Scientist: This site on ribonuclease VapC, from an unclassified Candidatus Omnitrophota bacterium, mixes aromatic rings and exposed backbone with acids and lysines. How does an antibody Fv cover the greasy parts while satisfying the polar ones?

Target: MTFLDTNVILRYFVWDDPVKGERARRLFARIHAGRERVMTSVLVVAEVVWVAESQYGYPKVKLIELLQRFLNTPNLEIDRKDLLLAAVNLFELQPIDFIDAYHAVLMQTLGIQQIYSYDTDFDHVAGLRRIEP

Starting Fv: VH: EVQLQESGPSLVKPSQTLSLTCSVTGDSTTRLKTSWIRKFPGNKLEYMGYILPDGDTYYHPSLKSRISITRDTSKNQHYLQLSSVTTEDTATYYCANGILEYWGEGTLVTVSA VL: DIVLTQSPATLSVTPGDSVSLSCRASQSVSNRFHWYQQKSHESPRLLIKYASYLNSGIPSRFSGSGSGTDFTLSINSVETEDFGMYFCQQTSSYPYTFGGGTKLEIK

Structure prediction before any mutation:
């Protein structure tokens, strides 16, 4: 079992370094074939999405495509991958960022209906009530 | 640290294909998203589309049947082709890189008989 | 398509004045909202990204605020080099769209 860090996933997503990108592609091929098992965290996934969008200008539709392909990779373990997949769906349907989508899904799963937030984006999520401190 | 320069004809006849080149210099930013934007007479800006480092493209729906964005990575160049032009395509055309923090100088293209 | 409506269309001020430019979106764009300056015969220049973040190299007299549908660009103590066109842009939904612009001109 090997931990997969942000910078490896990012090279695969944005392809800004062809040498490192090709090495990452070969790694993902080995993972897909069952020759390696890897894990990563929700925090790594969130960082990849944020960096690709905010620093590389990747559009939401492309991020969703990349996320779905990545999260459905066999032999990749992430705690609560089900929440990440649901967050991708909410990210697609609502004008919120991916982190907020993840937290909205988490709240729904836990039965939490209220959030303290200055971010009006949560007003668009059905079943959540935004309040300010 | 990134420089972009548009080049191509300044005059194109109706029904012809408009072809422009964006030359990129600087660090490894030729591996970033490259966008094409145009500014019509009257200061209206339109985001035309982009090409990603992996070659994936997006086109504005109103242009999708007429637009092609391509690149030659060995020359650090990106290309815009817009077919079947009309006088309504008269505009200043820009290429831009990344999250649009680097813009070329722009090139005015007039479509006239 | 998301329509961005900028107001006022023209703003005449004296150097040293503080001003605010408005942009309203026809539906929420979250913070996927950006401001550009374009001076005569120049290319657009990115001023503010993601509603409120100053782009590198932009003077601190520029600031942005807002989220959702209502956005403001503020210039504290306008300088002579600030006159020109200002455009807002959304990148929340395709097609990406720009506002019609506000002209900042000397009184």
């Amino acid at each position: 079992m090997t931990f997969l860090d942000t910078n490896v996933i990012l090279r695969y997503f944005v392809w800004d370094d062809p040498v490192k990108g090709e090495r990452a592609r070969r790694l993902f091929a080995r993972i897909h074939a069952g020759r390696e098992r890897v894990m990563t965290s929700v925090l790594v996934v969130a960082e990849v999405v944020w960096v690709a969008e905010s620093q590389y200008g990747y559009p939401k539709v492309k991020l969703i495509e990349l996320l779905q392909r990545f999260l459905n990779t066999p032999n990749l373990e992430i705690d609560r991958k089900d929440l990440l997949l649901a967050a991708v769906n909410l990210f697609e349907l609502q004008p919120i960022d991916f982190i907020d989508a993840y937290h909205a899904v988490l709240m729904q799963t836990l039965g939490i209906q209220q959030i303290y937030s200055y971010d009006t984006d949560f007003d668009h999520v059905a079943g959540l009530r935004r309040i300010e401190p | 640290e990134v420089q972009l320069q548009e080049s191509g004809p300044s005059l194109v006849k109706p029904s012809q294909t408009l072809s422009l080149t964006c030359s990129v210099t600087g660090d490894s930013t030729t591996r970033l998203k490259t966008s094409w934007i145009r500014k019509f007479p009257g200061n209206k800006l339109e985001y035309m589309g982009y090409i990603l480092p992996d070659g994936d493209t997006y086109y504005h729906p109103s242009l999708k049947s007429r637009i092609s964005i391509t690149r030659d990575t060995s020359k650090n160049q990106h290309y815009l082709q817009l077919s079947s032009v009309t006088t309504e395509d008269t505009a200043t055309y820009y290429c831009a890189n990344g999250i649009l923090e680097y813009w070329g100088e722009g090139t005015l293209v007039t479509v006239s008989a | 398509d998301i329509v961005l409506t900028q107001s006022p269309a023209t703003l005449s001020v004296t150097p040293g004045d503080s001003v605010s430019l408005s942009c309203r979106a026809s539906q929420s764009v979250s913070n996927r909202f950006h401001w550009y300056q374009q001076k005569s015969h120049e290319s657009p220049r990115l001023l503010i990204k993601y509603a409120s973040y100053l782009n590198s190299g932009i003077p601190s007299r520029f600031s942005g605020s807002g989220s959702g549908t209502d956005f403001t660009l503020s210039i504290n103590s306008v300088e002579t080099e600030d006159f020109g066109m200002y455009f807002c842009q959304q990148t929340s939904s395709y097609p990406y769209t720009f506002g019609g612009g506000t002209k900042l001109e000397i009184k």

Colleague: We can compare swaps against the template, the best design so far. Structures and binding changes alike are computed, not measured. Numbering is sequential along each chain, and antibody residues are marked heavy or light.

Scientist: Would heavy P53Q and I99L with light S28N mature affinity?

Colleague: No, predicted affinity erodes sharply. In the template, heavy P53 rests on target Y58, heavy I99 on target S54 and G57, and light S28 hydrogen-bonds to target H124. The candidate has no reliable pose, so its contacts are unknown.

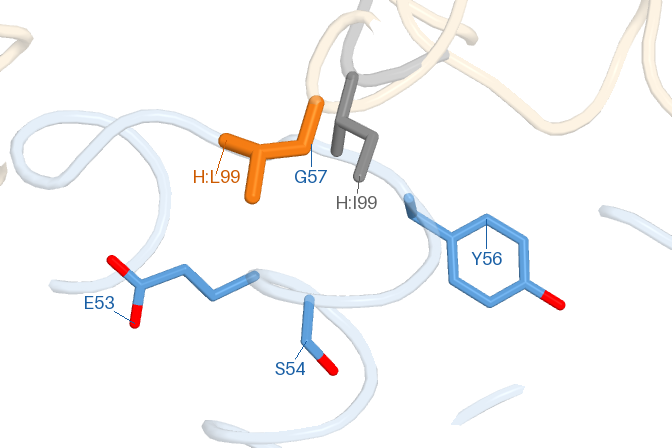
Heavy I99L near target S54 and G57, with the old side chain gray, the new one orange and target residues blue. These views use one predicted model apiece and draw its polar contacts as dashes; some don't hold up in repeat predictions, and the text doesn't count them.

Scientist: What would you expect from heavy K33R, L52Y and D54T?

Colleague: Probably much weaker binding, with placement uncertain. Heavy K33 bonds to target G57's backbone, heavy L52 lies against target Y58, P59 and K62, and heavy D54 pairs with that lysine. Threonine cannot replace the charge, and the larger residues may crowd.

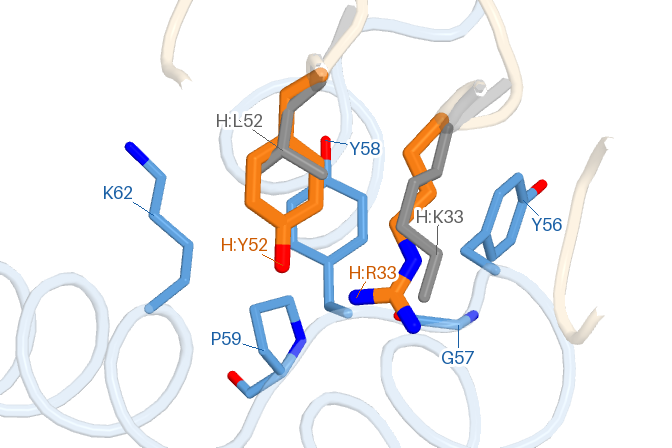
Heavy L52Y and K33R, laid onto the template's pose, near target G57, Y58, P59 and K62.

Scientist: Consider light S30R and R32Y. Do they raise, lower or preserve binding?

Colleague: They lower predicted binding greatly, and no pose is convincing. Light S30 hydrogen-bonds to target D121, and light R32 forms a salt bridge with target E53. Moving the positive charge along the loop apparently fails to compensate.

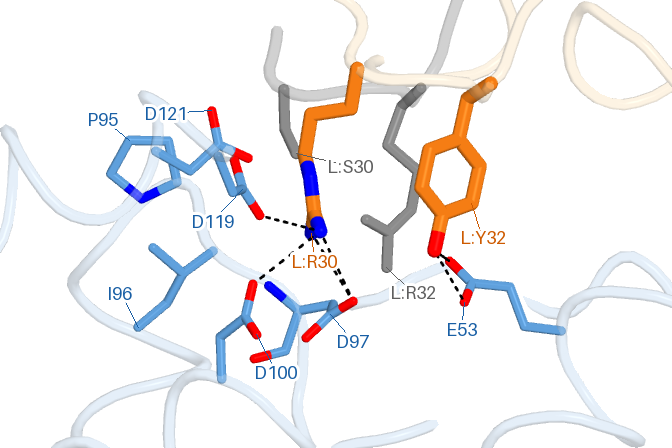
Light S30R and R32Y near target E53, D97 and D121.

Scientist: So if I introduce light S28M and Y96M, does binding go down?

Colleague: Yes, the prediction drops, without a dependable pose. Methionine cannot be expected to reproduce light S28's hydrogen bond to target H124. Light Y96 only grazes target P59, though its ring might support neighbouring loops.

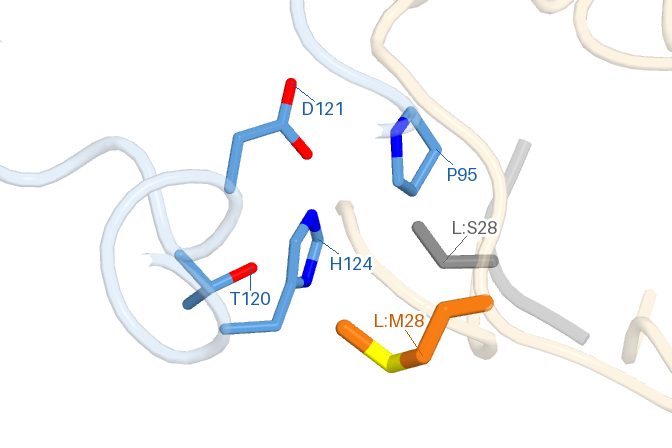
Light S28M near target P95 and H124.

Scientist: Would heavy L32F and Y50W improve affinity?

Colleague: No, modelled affinity falls, and the docking is uncertain. Heavy L32 sits against target Y56, and heavy Y50 against target P59. Either enlargement could disturb that fit.

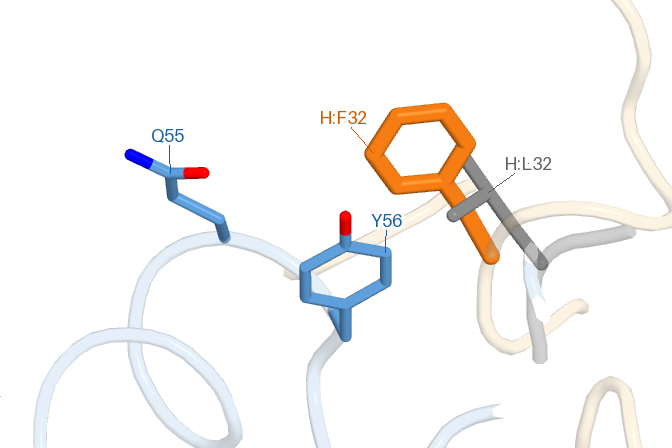
Heavy L32F near target Q55 and Y56.

Scientist: What should heavy L52A and I99Y do?

Colleague: Probably weaken binding greatly, with no trustworthy pose. Alanine shortens heavy L52's reach toward target Y58, P59 and K62, while tyrosine adds bulk beside target S54 and G57. One may leave a gap and the other clash.

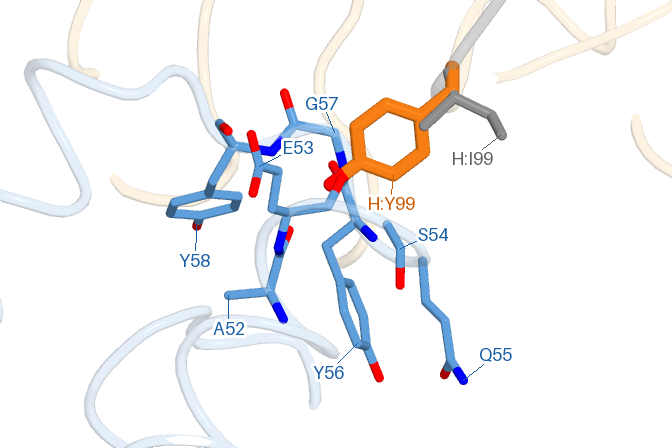
Heavy I99Y, laid onto the template's pose, near target S54, Y56 and G57.

Scientist: Consider heavy K33N and P53G. Which way does binding move?

Colleague: Up, in the prediction, so this becomes the template. Heavy N33 bonds to the backbone of target Y56, where lysine reached G57. Heavy G53 gives up proline's packing on target Y58, and heavy Y58 gains contact with target V61. Smaller residues may let the loops settle differently, despite losses such as light Y50's bond to target E53's backbone.

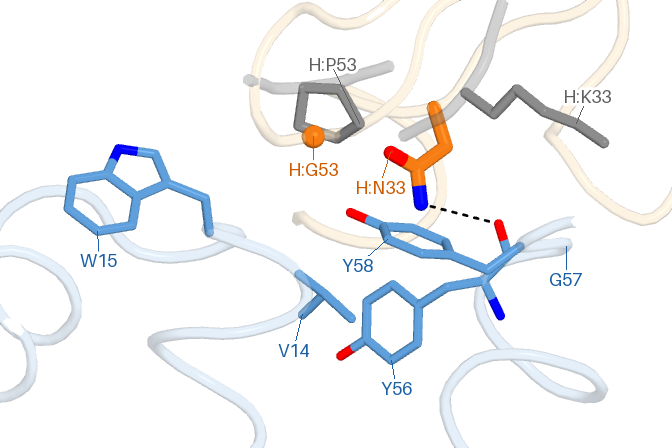
Heavy K33N and P53G near target Y56, G57 and Y58.

Scientist: If I introduce heavy N33Y and light R32P, does binding go down?

Colleague: Yes, steeply in the model, which cannot place the antibody confidently. The swaps remove the amide bonding to target Y56's backbone and the charge pairing with target E53. Proline may also distort the light loop.

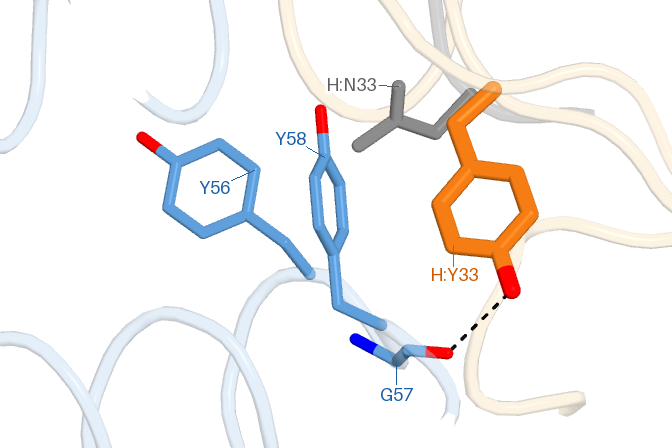
Heavy N33Y near target Y56, G57 and Y58.

Scientist: Would heavy L32W with light F33L mature affinity?

Colleague: Yes, predicted affinity improves, and both carry forward. Heavy L32 now rests on target D16. Tryptophan keeps that contact, reaches target P18 and bonds to D16's backbone, plausibly through its ring NH, which leucine and phenylalanine lack. Light position 33 makes no lasting contact either way, but could contribute indirectly.

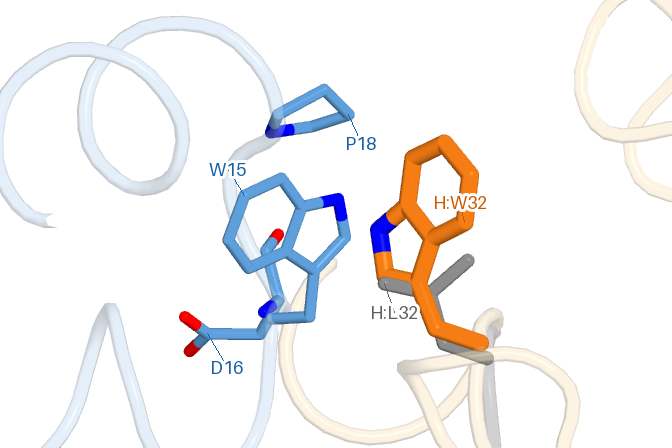
Heavy L32W near target W15, D16 and P18.

Scientist: What do you expect from heavy R31G with light S92Q and Y94E?

Colleague: Probably stronger binding, making this the template. Light Q92 reaches far enough to lie against target P95, which serine only brushed. Heavy G31 skims target V14 through D16, and light E94 skims target P59 and V61, where neither predecessor held steady contact. Heavy I99 also gains target G57. The fit seems closer, though no swap is isolated.

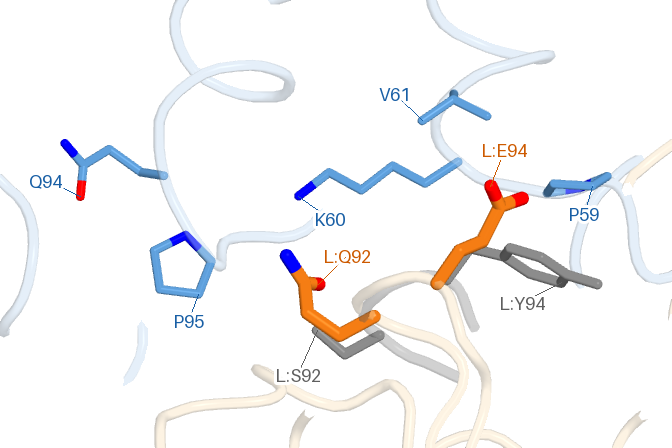
Light S92Q and Y94E near target P59, V61 and P95.

Scientist: Consider heavy T30I and light N31S. Do they change binding?

Colleague: They roughly preserve predicted binding, and the template stays. Heavy position 30 loses its packing on target P18, and light position 31 its hydrogen bond to target D97. Both contacts appear dispensable.

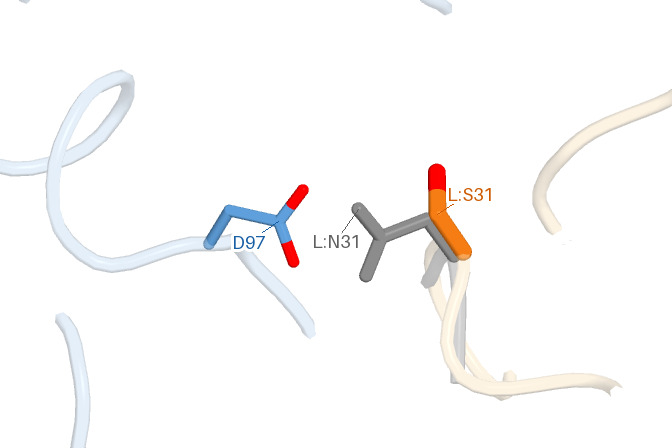
Light N31S near target D97.

Scientist: If I introduce heavy G53S with light R32K and Y53R, does binding drop?

Colleague: Yes, it is predicted to. Heavy S53 adds hydrogen bonds to target V14's backbone and Y58, and light K32 bridges to both target E53 and D97. But light R53 largely loses tyrosine's packing on target W50, and heavy I99 leaves target Y56 and G57. The new polar contacts may not repay the lost packing.

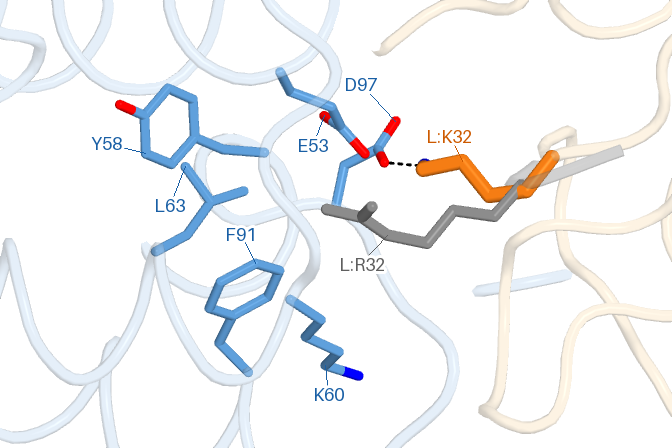
Light R32K near target E53, K60 and D97.

Scientist: Would heavy Y50T and G98W with light Y53K mature affinity?

Colleague: No, computed affinity erodes badly. Heavy T50 and light K53 lose the ring contacts with target P59 and W50, respectively. Heavy W98 covers target Y56 and G57, which glycine scarcely touched, but heavy I99 loses them, suggesting that tryptophan displaces its neighbour.

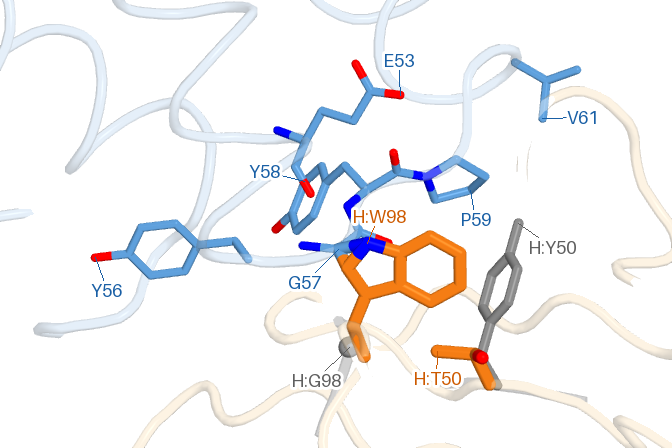
Heavy G98W and Y50T near target Y56, G57 and P59.

Scientist: What would heavy G98W do alongside light S30V and R32M?

Colleague: Probably weaken binding severely, leaving the pose unresolved. Besides adding bulk near target Y56, this removes light S30's hydroxyl from target D121 and light R32's charge from target E53. Those acids are likely poor partners for greasy replacements.

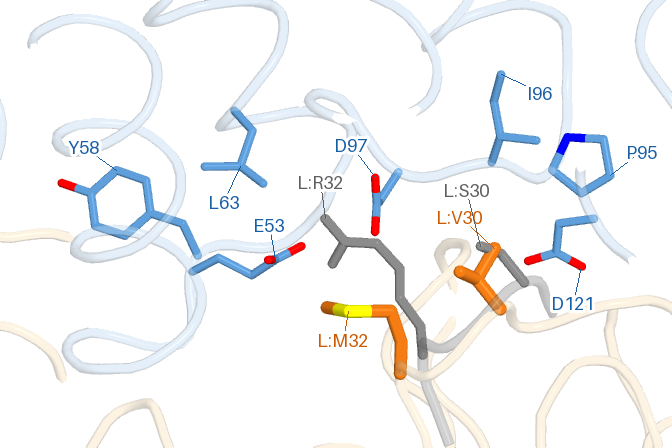
Light R32M and S30V near target E53, P95 and D121.

Scientist: Consider heavy N33Y with light N31Y and Y53W. Higher, lower or unchanged?

Colleague: Much lower predicted binding. Heavy Y33 lies against target Y56 and Y58 but forfeits asparagine's backbone bond. Light Y31 loses the bond to target D97, and light W53 fails to keep contact with target W50. Larger rings seem not to fit these positions.

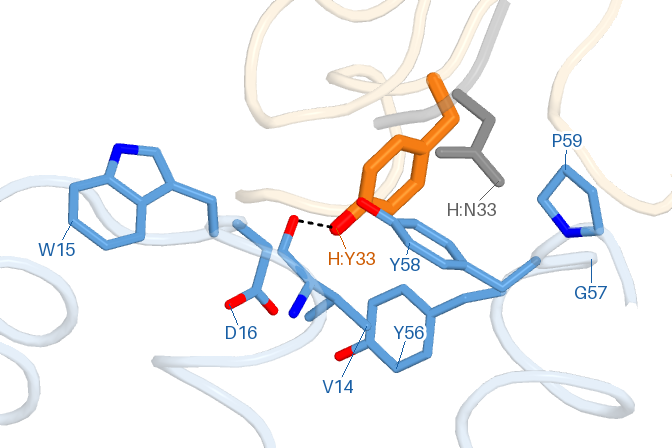
Heavy N33Y near target Y56, G57 and Y58.

Scientist: If I introduce heavy S28I with light S30W and Y53H, does binding go down?

Colleague: Yes, the prediction falls a long way. Light W30 spreads over target P95 through D97 and trades serine's hydrogen bond with target D121 for one with D100. Light H53 loses target W50, heavy I28 no longer grazes target D16, and heavy I99 loses target G57. Bulk at one spot may pry others apart.

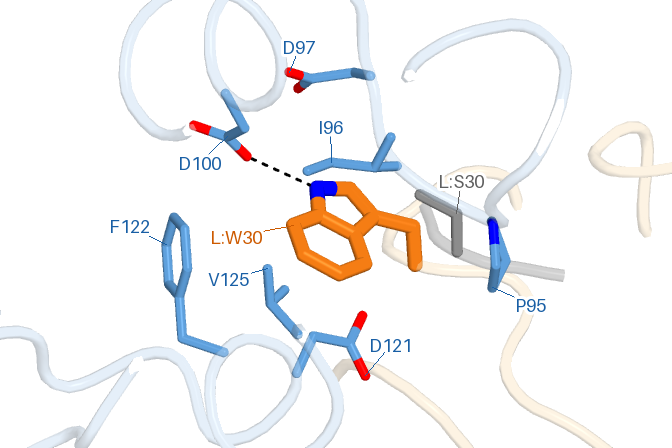
Light S30W near target P95, D97, D100 and D121.

Scientist: Would heavy T34S with light N31S and P95H mature affinity?

Colleague: Yes, in the prediction, and this becomes the template. None of the new residues steadily touches the target, and light position 31 loses its bond to target D97. Elsewhere, heavy G31's backbone bonds to target Y58 and heavy W32 gains target Y56, while heavy N33 loses some contacts. The loops may have shifted, but direct contacts don't explain the gain.

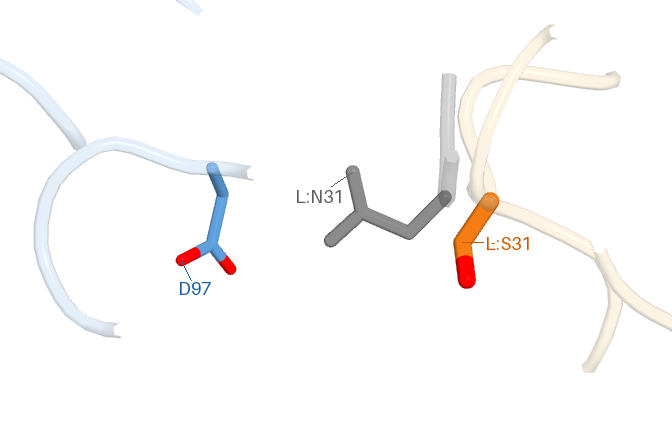
Light N31S near target D97.

Scientist: Which design is best overall?

Colleague: That last candidate, with a confidently modelled interface and far better predicted binding than the start. It carries heavy R31G, L32W, K33N, T34S and P53G, plus light N31S, F33L, S92Q, Y94E and P95H.

Final Fv: VH: EVQLQESGPSLVKPSQTLSLTCSVTGDSTTGWNSSWIRKFPGNKLEYMGYILGDGDTYYHPSLKSRISITRDTSKNQHYLQLSSVTTEDTATYYCANGILEYWGEGTLVTVSA VL: DIVLTQSPATLSVTPGDSVSLSCRASQSVSSRLHWYQQKSHESPRLLIKYASYLNSGIPSRFSGSGSGTDFTLSINSVETEDFGMYFCQQTQSEHYTFGGGTKLEIK

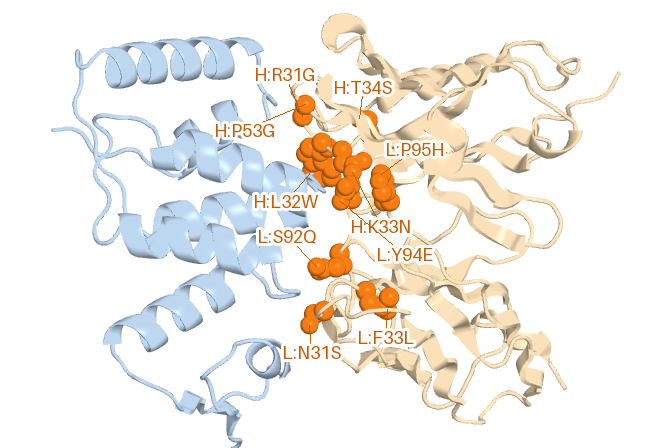
The whole final complex, with the target pale blue, the antibody pale orange and side chains that differ from the start as orange spheres.

Scientist: What does this target want from a binder?

Colleague: The predictions favor a close fit around target Y56 through P59. Glycines at heavy 31 and 53 offer backbone hydrogen bonds to target Y58, compact heavy N33 bonds to the target's backbone, and heavy W32, Y50 and L52 supply packing, with heavy I99 against target S54.

Around that core, they favor acids at heavy 54 and 56 for target K62, light R32 for target E53, and a small hydroxyl at light 30 for target D121. Light Y50 covers target W50, light Q92 meets target P95, and light E94 lies against target P59 and V61.

Avoid bulk at heavy 33 and 98 or light 30, and be wary of replacing light R32 or Y53. Since swaps always come in groups, these preferences are inferences, but extra contacts at one position repeatedly accompany weaker predicted binding when packing elsewhere is lost.